# Designing an antibody Fv against an actinomycete oxidoreductase

The target is an NAD(P)-dependent oxidoreductase from Actinomycetes, and the sequence used here may be a single domain of it.

Target sequence: MRGADMSEHVSAPGGVVRRVGFIGLGSQGGPMARRIAESGFPTTLWARRPAAVEPFADTPAAVAASPAELGAACDLVCVCVVDDAGVEEVVGGVLPEMAEGGIIAVHSTVHPDTCRRLAERAAARGVDLVDAPVSGGERPRCAGACW

The binder is an antibody Fv with two chains, VH and VL.

Starting design: VH: EVQLQESGPSLVKPSQTLSLTCSVTGDSNSYDGWSWIRKFPGNKLEYMGYIYGEEYPYYHPSLKSRISITRDTSKNQYYLQLNSVTTEDTATYYCAREAMKYWGQGTSVTVSS VL: DIVLTQSPATLSVTPGDSVSLSCRASQSIIFPLHWYQQKSHESPRLLIKYADKLHSGIPSRFSGSGSGTDFTLSINSVETEDFGMYFCQQSNGGLATFGGGTKLEIK

In silico complex, binder last:
């Protein structure tokens, strides 16, 4: 019996339980979020415009009311929003609520200084923040979720 | 510590508009949503909707045609407006935040002639 | 919409008893599922978040378990301050919904 039964109530293929959050459901993030939601991971979604989550009603994904609610529910949070300001806003909401050992994967292209500052803030709370560009150009990663 | 306080009329006549204010004090996460919930006689709870930031409300479908949730950033206040009320809108109304971790004290509203 | 059915509707116990309250969902939910307590003339307060995580400041005699469609709130050795209403709540697939509640009362 794994400790996941006491702190994680969902299961996924392969026996490892990960609660995945996805923020940003635009043209780039939407298809990624759908693949995750349909792959058997327990998935929670949030978008600034609530109408953007409506197409996912045909998936088992849950919907959070805010970045903070999503952060509290998830071990891995994927962020795919338009610009640095959006990434800072979302991480600012998610991070205070995440448990130690959590991971934030930023799929947006952001300035290296922005990524560095956010990674330092995340590390202070025991959360690993990684850069995972959507285009696959440099070093794309979605930590904990290989597709 | 975040504190929430609802205010508004305790009695509203049918067909009128119910307007409530939630005043917020204390430290807050500006990236959280603000929710309105009501409790009917008989202890039934209904989530009415939320607003994220100033521009992004989301409403219960049964209320969508007559509900409005808004914010005034300069006053740190959140507003509920419910149009065309009937006696079935009689309830205790709560505001809440941080995934309903913090609730206001509630305000009782009776809709009656 | 996902319906949460709580049972029993009323549970009468003597202080010191250990009890379990049930919440069943009409379809499988992933999370979040939360438990709230509401005493007379008070606001709801969060007890358990995400089915099994004790909220800060809540006594350890409270615990939660379950997944899918079946969830349980347990109280080990009920104290007199524990009497009141208990609600489960989920927000899977849309806006939040609440169970009908269980009243915990003194026998």
């Amino acid at each position: 019996m794994r400790g996941a039964d006491m702190s994680e109530h969902v299961s996924a293929p392969g026996g490892v339980v990960r609660r995945v959050g996805f923020i940003g459901l635009g043209s780039q993030g939407g298809p990624m979020a759908r693949r995750i939601a349909e792959s058997g991971f327990p998935t929670t979604l949030w978008a600034r415009r609530p109408a953007a989550v409506e197409p996912f009603a045909d998936t088992p994904a849950a919907v959070a009311a805010s970045p903070a609610e999503l952060g509290a529910a998830c071990d891995l949070v994927c962020v795919c929003v338009v610009d640095d300001a959006g990434v800072e806003e979302v991480v600012g909401g998610v991070l205070p609520e995440m448990a130690e050992g959590g991971i934030i994967a930023v799929h947006s292209t952001v300035h290296p200084d922005t990524c560095r500052r956010l990674a330092e803030r995340a590390a202070a709370r025991g959360v690993d923040l990684v850069d995972a560009p959507v285009s696959g150009g440099e070093r794309p990663r979605c930590a904990g979720a290989c597709w | 510590e975040v504190q929430l306080q609802e205010s508004g009329p305790s009695l509203v006549k049918p067909s009128q508009t119910l307007s409530l204010t939630c005043s917020v004090t204390g430290d807050s996460n500006s990236y959280d949503g603000w929710s309105w919930i009501r409790k009917f006689p008989g202890n039934k709870l209904e989530y009415m909707g939320y607003i994220y930031g100033e521009e992004y409300p989301y409403y219960h479908p049964s209320l969508k045609s007559r509900i409005s949730i808004t914010r005034d950033t300069s006053k740190n206040q959140y507003y509920l407006q419910l149009n065309s009320v009937t006696t079935e809108d009689t309830a205790t109304y709560y505001c809440a935040r941080e995934a309903m971790k913090y609730w206001g004290q509630g305000t009782s509203v009776t809709v009656s002639s | 919409d996902i319906v949460l059915t709580q049972s029993p509707a009323t549970l009468s116990v003597t202080p010191g008893d250990s009890v379990s309250l049930s919440c069943r969902a009409s379809q499988s939910i992933i999370f979040p599922l939360h438990w709230y307590q509401q005493k007379s003339h008070e606001s709801p307060r969060l007890l358990i978040k995400y089915a099994d995580k004790l909220h800060s400041g809540i006594p350890s005699r409270f615990s939660g378990s379950g997944s899918g469609t079946d969830f349980t709130l347990s109280i080990n050795s009920v104290e007199t301050e524990d009497f009141g209403m208990y609600f489960c709540q989920q927000s899977n697939g849309g806006l939040a919904t609440f169970g009908g509640g269980t009243k915990l009362e003194i026998k």

The site considered here includes helical residues at P67–A73 and E89–E97, strand residues such as R19, T44 and W46, and the loop running from P60 to S66. Binder residues are marked VH or VL and numbered sequentially along each chain, without an antibody numbering scheme. Every structure and binding effect below is a computed prediction, and none has been measured.

Each candidate is built on the running best and compared with it. At first that is the starting design, which the modelling cannot place on the target with confidence.

## The CDR2 loops and VL CDR3

What does VL Y50R do to binding?

It is predicted to impair binding. The swap replaces an aromatic ring in VL CDR2 with a flexible, positively charged side chain. Neither version has a reliable docked position, so no particular contact can be blamed, and the tyrosine stays.

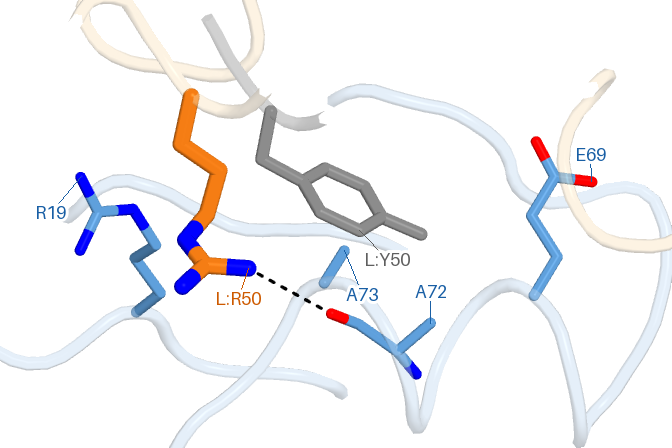
VL Y50R is shown with target R19, E69, A72 and A73; in the close-ups, the old side chain is gray, the new one orange and the target's residues blue. The close-ups each come from a single predicted structure, whose polar contacts are dashed; only those that persist from model to model count as bonds in the text.

Would VL D52F be a gain or a loss for binding to the target?

A predicted loss. A small acidic residue in the same loop gives way to a bulky hydrophobic ring. The Fv's placement is uncertain before and after, which leaves the cause open. The aspartate is retained.

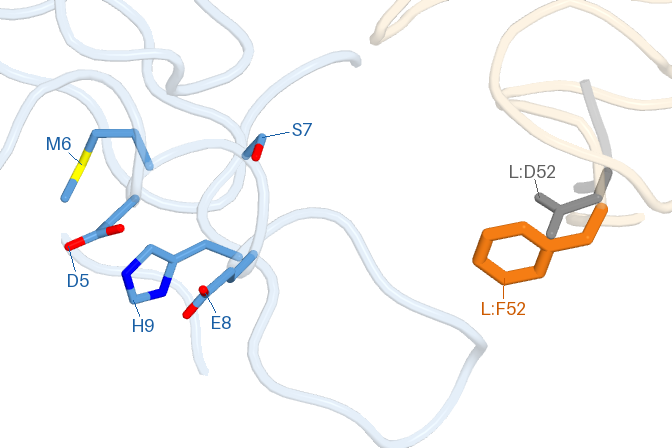
VL D52F is shown with target residues D5 through H9.

What does VH P57F do to affinity for the target?

It lowers the predicted affinity. Replacing this proline in VH CDR2 frees the backbone and adds an aromatic side chain, but no dependable interface emerges to explain the decline. The swap is dropped.

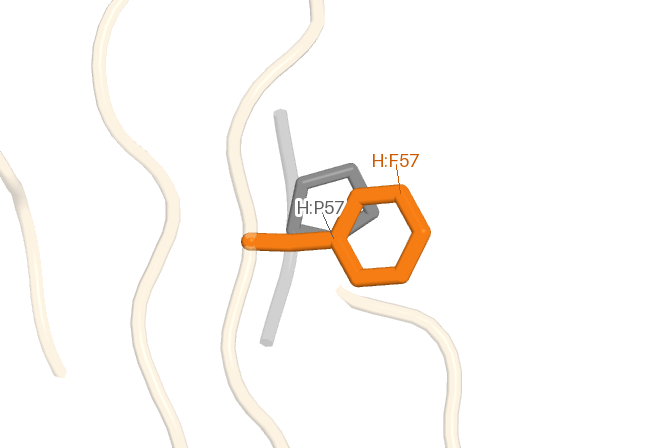
VH P57F is shown with the old binder laid onto the new pose and no target residue near enough to draw.

If the VH Y52W/P57T variant were built, would it beat the running best at binding?

Probably not; it is predicted to fall short. One swap enlarges a ring in VH CDR2, and the other puts a small polar residue in place of the proline. The docking remains unsettled and the two effects cannot be separated. Neither is kept.

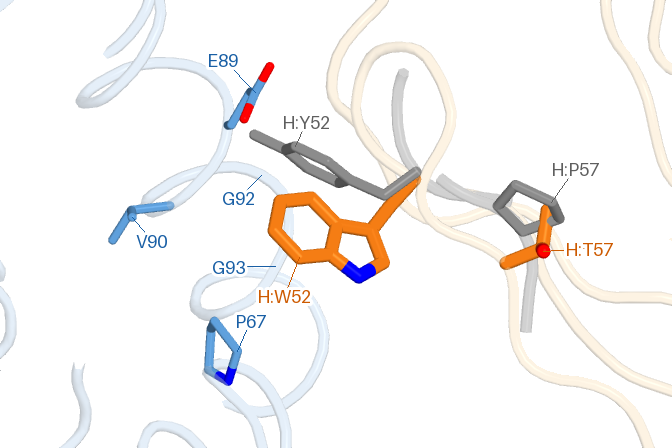
VH Y52W/P57T is shown with target P67, E89, V90, G92 and G93, the old binder laid onto the new pose.

Is the VH Y56L/VL S91D variant worse at binding than the running best?

Yes, it is predicted to be worse. VH CDR2 trades a tyrosine for a smaller aliphatic residue, while VL CDR3 gains a negative charge. With no trustworthy arrangement of the complex, the loss cannot be traced to either swap, and both are discarded.

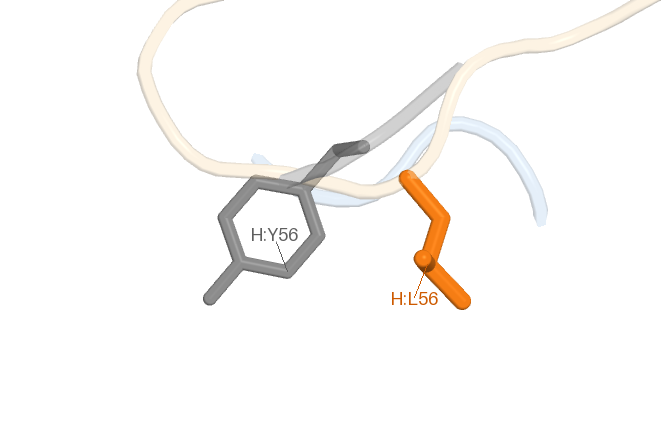
VH Y56L is shown with the old binder laid onto the new pose and no target residue within drawing range.

Does the VH Y56I/VL Y50L variant hold on to the target more tightly?

Seemingly not; its predicted grip loosens. Each CDR2 loop loses a ring and a hydroxyl in exchange for a branched hydrocarbon side chain. Again there are no reliable contacts to interpret, and both tyrosines remain.

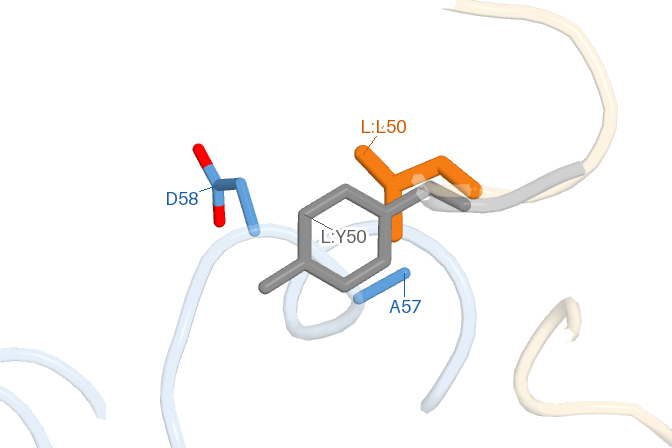
VL Y50L is shown with target A57 and D58, the old binder laid onto the new pose.

How does VH P57M affect binding?

It is expected to weaken binding. Flexible methionine fares poorly here, as phenylalanine does. The proline may help shape VH CDR2, though that is only a guess while the Fv has no settled position. The starting design remains the running best.

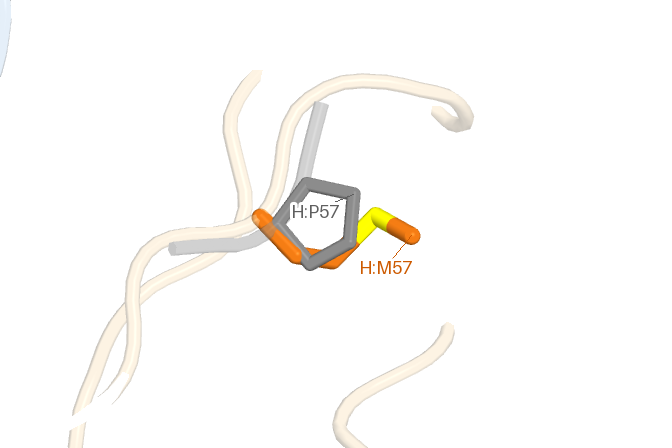
VH P57M is shown with no target residue close enough to appear.

## The CDR1 loops and VL position 53

Is VH G33R a gain or a loss for binding?

A loss, by prediction. The swap puts a long, charged side chain into VH CDR1 where glycine has none. The complex is still poorly defined, so contacts offer no explanation, and the arginine is not kept.

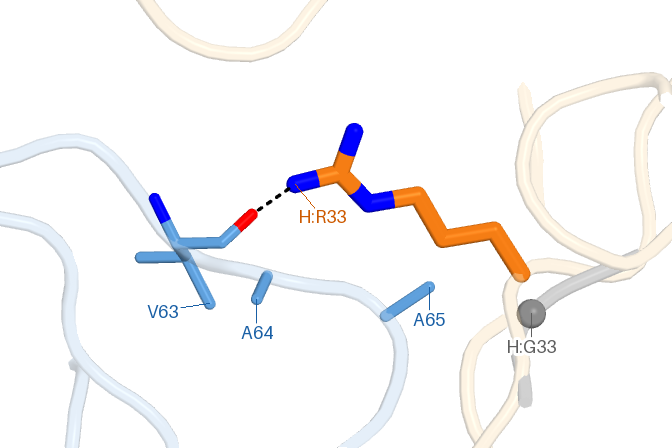
VH G33R is shown with target V63, A64 and A65, the old binder laid onto the new pose.

How does VH G33V change affinity for the target?

It raises the predicted affinity by a large margin. The Fv now takes up a confident position, with VH V33 resting against target S66. In this arrangement VH Y52 lies against target P67, VH Y56 hydrogen-bonds to target R48, and VL S91 hydrogen-bonds to target E69.

Valine plausibly supplies a nonpolar surface that glycine lacks, without the charge that arginine brings. Its branched side chain may also stiffen the loop. This candidate becomes the running best.

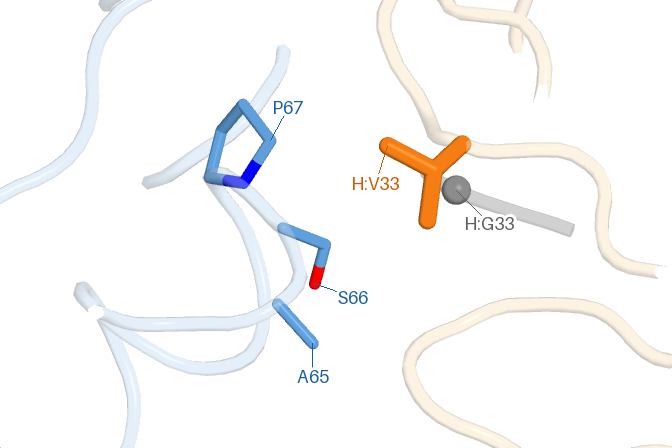
VH G33V is shown with target A65, S66 and P67.

Would a VH V33F/VL K53R variant outdo the running best at binding?

Most likely, yes; it is predicted to bind better. Where the valine touches only target S66, VH F33 spreads across W46, S66 and P67, whose rings suit an aromatic partner. In VL CDR2, K53 has no stable contact, whereas R53 forms a salt bridge with target E97 and a hydrogen bond to its backbone. Arginine's broad charged group is well suited to making several such bonds.

The Fv also shifts. VL F31 meets target V63 and VL Y50 meets target E97, while the contacts just described for VH Y52, VH Y56 and VL S91 are lost. Both swaps are carried forward, and neither can take the credit alone.

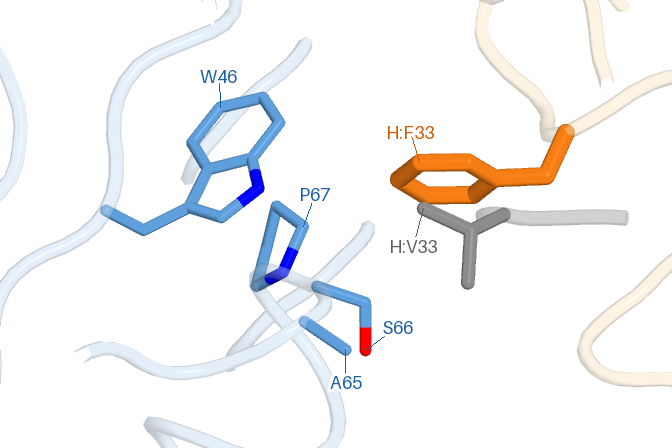
VH V33F is shown with target W46, A65, S66 and P67.

Does VL P32M leave the binder worse off than the running best?

No, its predicted binding is better. The proline in VL CDR1 makes no lasting contact, but methionine reaches target T44 and E69. Its long, pliable side chain can lie against the nonpolar parts of both.

The Fv moves again. VH Y31 settles against target G92 and G93, and VH D32 hydrogen-bonds to target S66. Meanwhile VH F33 leaves target W46 and P67, and VH Y52 loses a contact with target R48. The gain may owe as much to this repositioning as to the methionine's own contacts. The swap joins the running best.

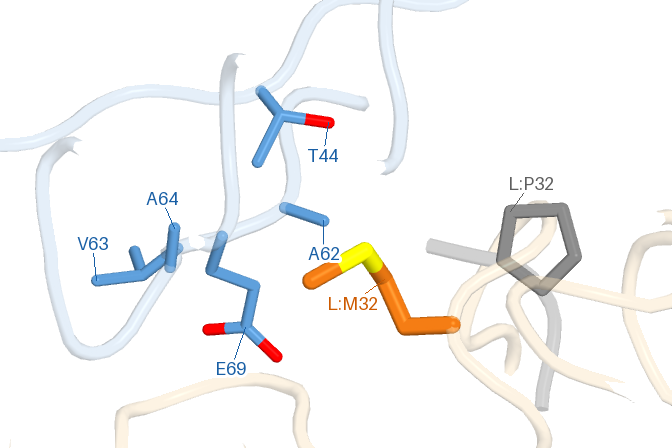
VL P32M is shown with target T44, A62, V63, A64 and E69, the old binder laid onto the new pose.

## Aromatic side chains at the interface

Does the VL Y50M variant grip the target more tightly?

Seemingly not; its modelled grip is far looser. In the running best, VL Y50 lies against target E69, A72 and A73, hydrogen-bonds to E69, and makes a backbone hydrogen bond with R19. Methionine preserves only the R19 bond and the A73 contact. VL R53 also loses its packing against target A73, and a new contact between VL I30 and target A61 does not compensate.

Tyrosine probably suits this spot because it combines a flat ring for the helix surface with a hydroxyl for the glutamate. Methionine, arginine and leucine all lack that combination. The tyrosine stays.

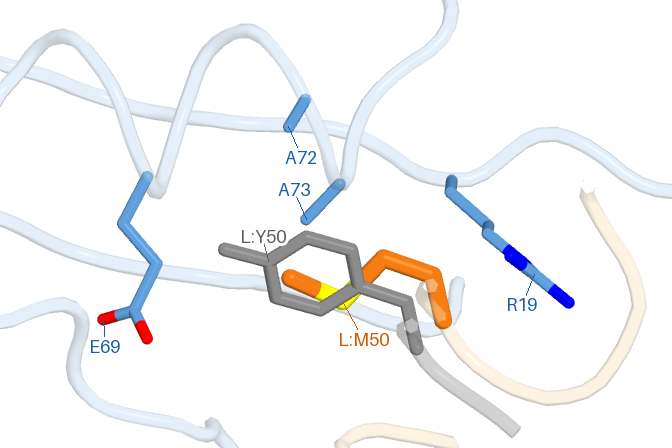
VL Y50M is shown with target R19, E69, A72 and A73.

What effect does VL F31L have on binding?

It is predicted to impair binding severely. The phenylalanine in VL CDR1 spans target R19, P42 and A73, while leucine reaches only R19. VL R53 also loses both its packing against target A73 and its hydrogen bond to that residue's backbone.

Leucine is hydrophobic too, so the likely requirement is the ring's breadth and reach. The swap is rejected.

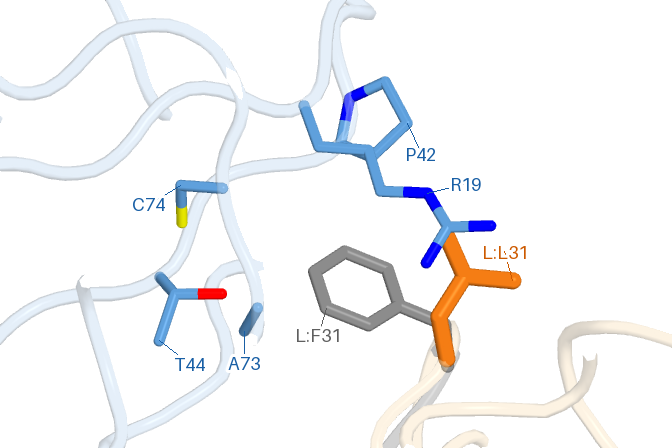
VL F31L is shown with target R19, P42, T44, A73 and C74.

Would VH Y52H count as a gain or a loss for binding?

A large predicted loss. VH Y52 sits against target W46 and P67, but the smaller, more polar histidine only grazes W46, A65 and S66. VH CDR1 is disturbed as well: D32 loses its hydrogen bond to target S66 and its contact with A68. VH Y31 gives up target G92, though it gains a contact with P67 and a hydrogen bond to E89.

The tyrosine appears to fit the tryptophan and proline surface in a way histidine cannot. Size alone may not be enough, since the earlier tryptophan variant also falls short, albeit with a second swap and uncertain docking. VH Y52 is retained.

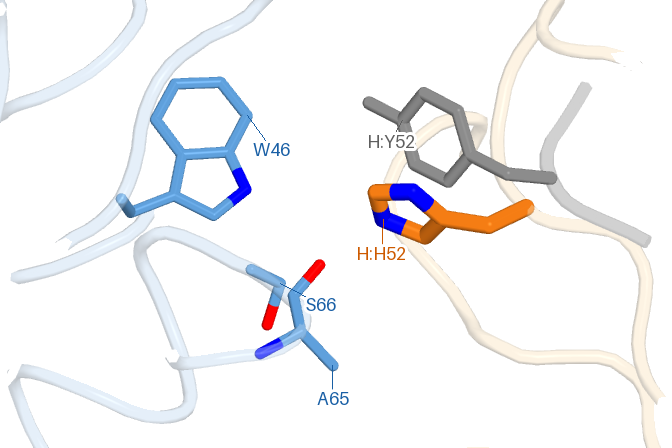
VH Y52H is shown with target W46, A65 and S66, the old binder laid onto the new pose.

## VH CDR1 and CDR2 together

What does VH F33V/G53Y do to affinity?

It raises the predicted affinity. By now VH F33 touches only target A65, and valine keeps that contact with less bulk. VH position 53, in CDR2, has no consistent target contact as either glycine or tyrosine.

Elsewhere, VH Y31 gains a backbone-to-backbone hydrogen bond with target A68, and VH A99 comes to rest against the same residue. VL R53 loses its packing against target A73, and VH E98 moves from one like charge, target E97, to another, E69. The swapped residues' own contacts do not explain the gain, which may come from a better seating of the VH loops. The two swaps are kept as a pair, their separate effects unknown.

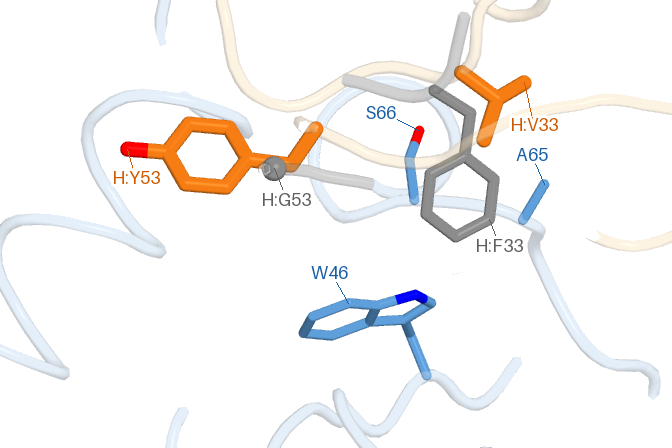
VH F33V/G53Y is shown with target W46, A65 and S66.

## The resulting complex

The best design overall carries VH G33V/G53Y and VL P32M/K53R. It is predicted to bind far better than the starting design, and its modelled interface is confident.

Final design: VH: EVQLQESGPSLVKPSQTLSLTCSVTGDSNSYDVWSWIRKFPGNKLEYMGYIYYEEYPYYHPSLKSRISITRDTSKNQYYLQLNSVTTEDTATYYCAREAMKYWGQGTSVTVSS VL: DIVLTQSPATLSVTPGDSVSLSCRASQSIIFMLHWYQQKSHESPRLLIKYADRLHSGIPSRFSGSGSGTDFTLSINSVETEDFGMYFCQQSNGGLATFGGGTKLEIK

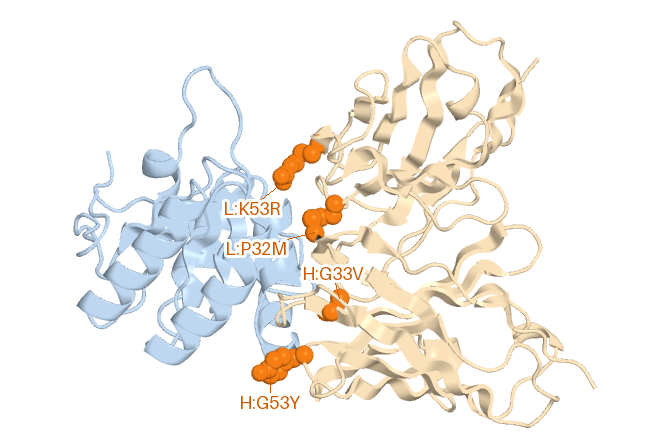
The whole final complex is shown with the target in pale blue, the binder in pale orange and the side chains that differ from the start as orange spheres.

## What this target wants from a binder

The predictions favor three aromatic anchors. These are a tyrosine at VL 50 for target E69, A72 and A73, a phenylalanine at VL 31 for R19, P42 and A73, and a tyrosine at VH 52 for W46, S66 and P67. At VH 33 they favor a nonpolar side chain, and valine is enough to meet target A65.

Polar contacts surround these anchors. Target E69 takes a salt bridge from VH K101 and hydrogen bonds from VL Y50 and S91, while target R19 pairs with VL D52. VH D32 hydrogen-bonds to target S66, and VH N29 to G93 and E97. VH Y31 covers target E89, G92 and G93, and VL N92 and G93 bond to the backbone of target V63. Most of these binder residues are never swapped individually, so their importance is inferred from the modelled structure.

The predictions also favor keeping VL M32, VL R53 and VH Y53, with caveats. VL R53 ends up bonded to the backbone of target A72 instead of E97, and the other two have no steady target contact in the final model.

The clearest thing to avoid is replacing an aromatic anchor with a smaller or aliphatic side chain. Arginine at VH 33 or VL 50, phenylalanine at VL 52 and replacements of VH P57 are also disfavored, though on weaker evidence from poorly defined complexes. Extra negative charge near target E69 is probably unwise, since VH E98 already sits close to it.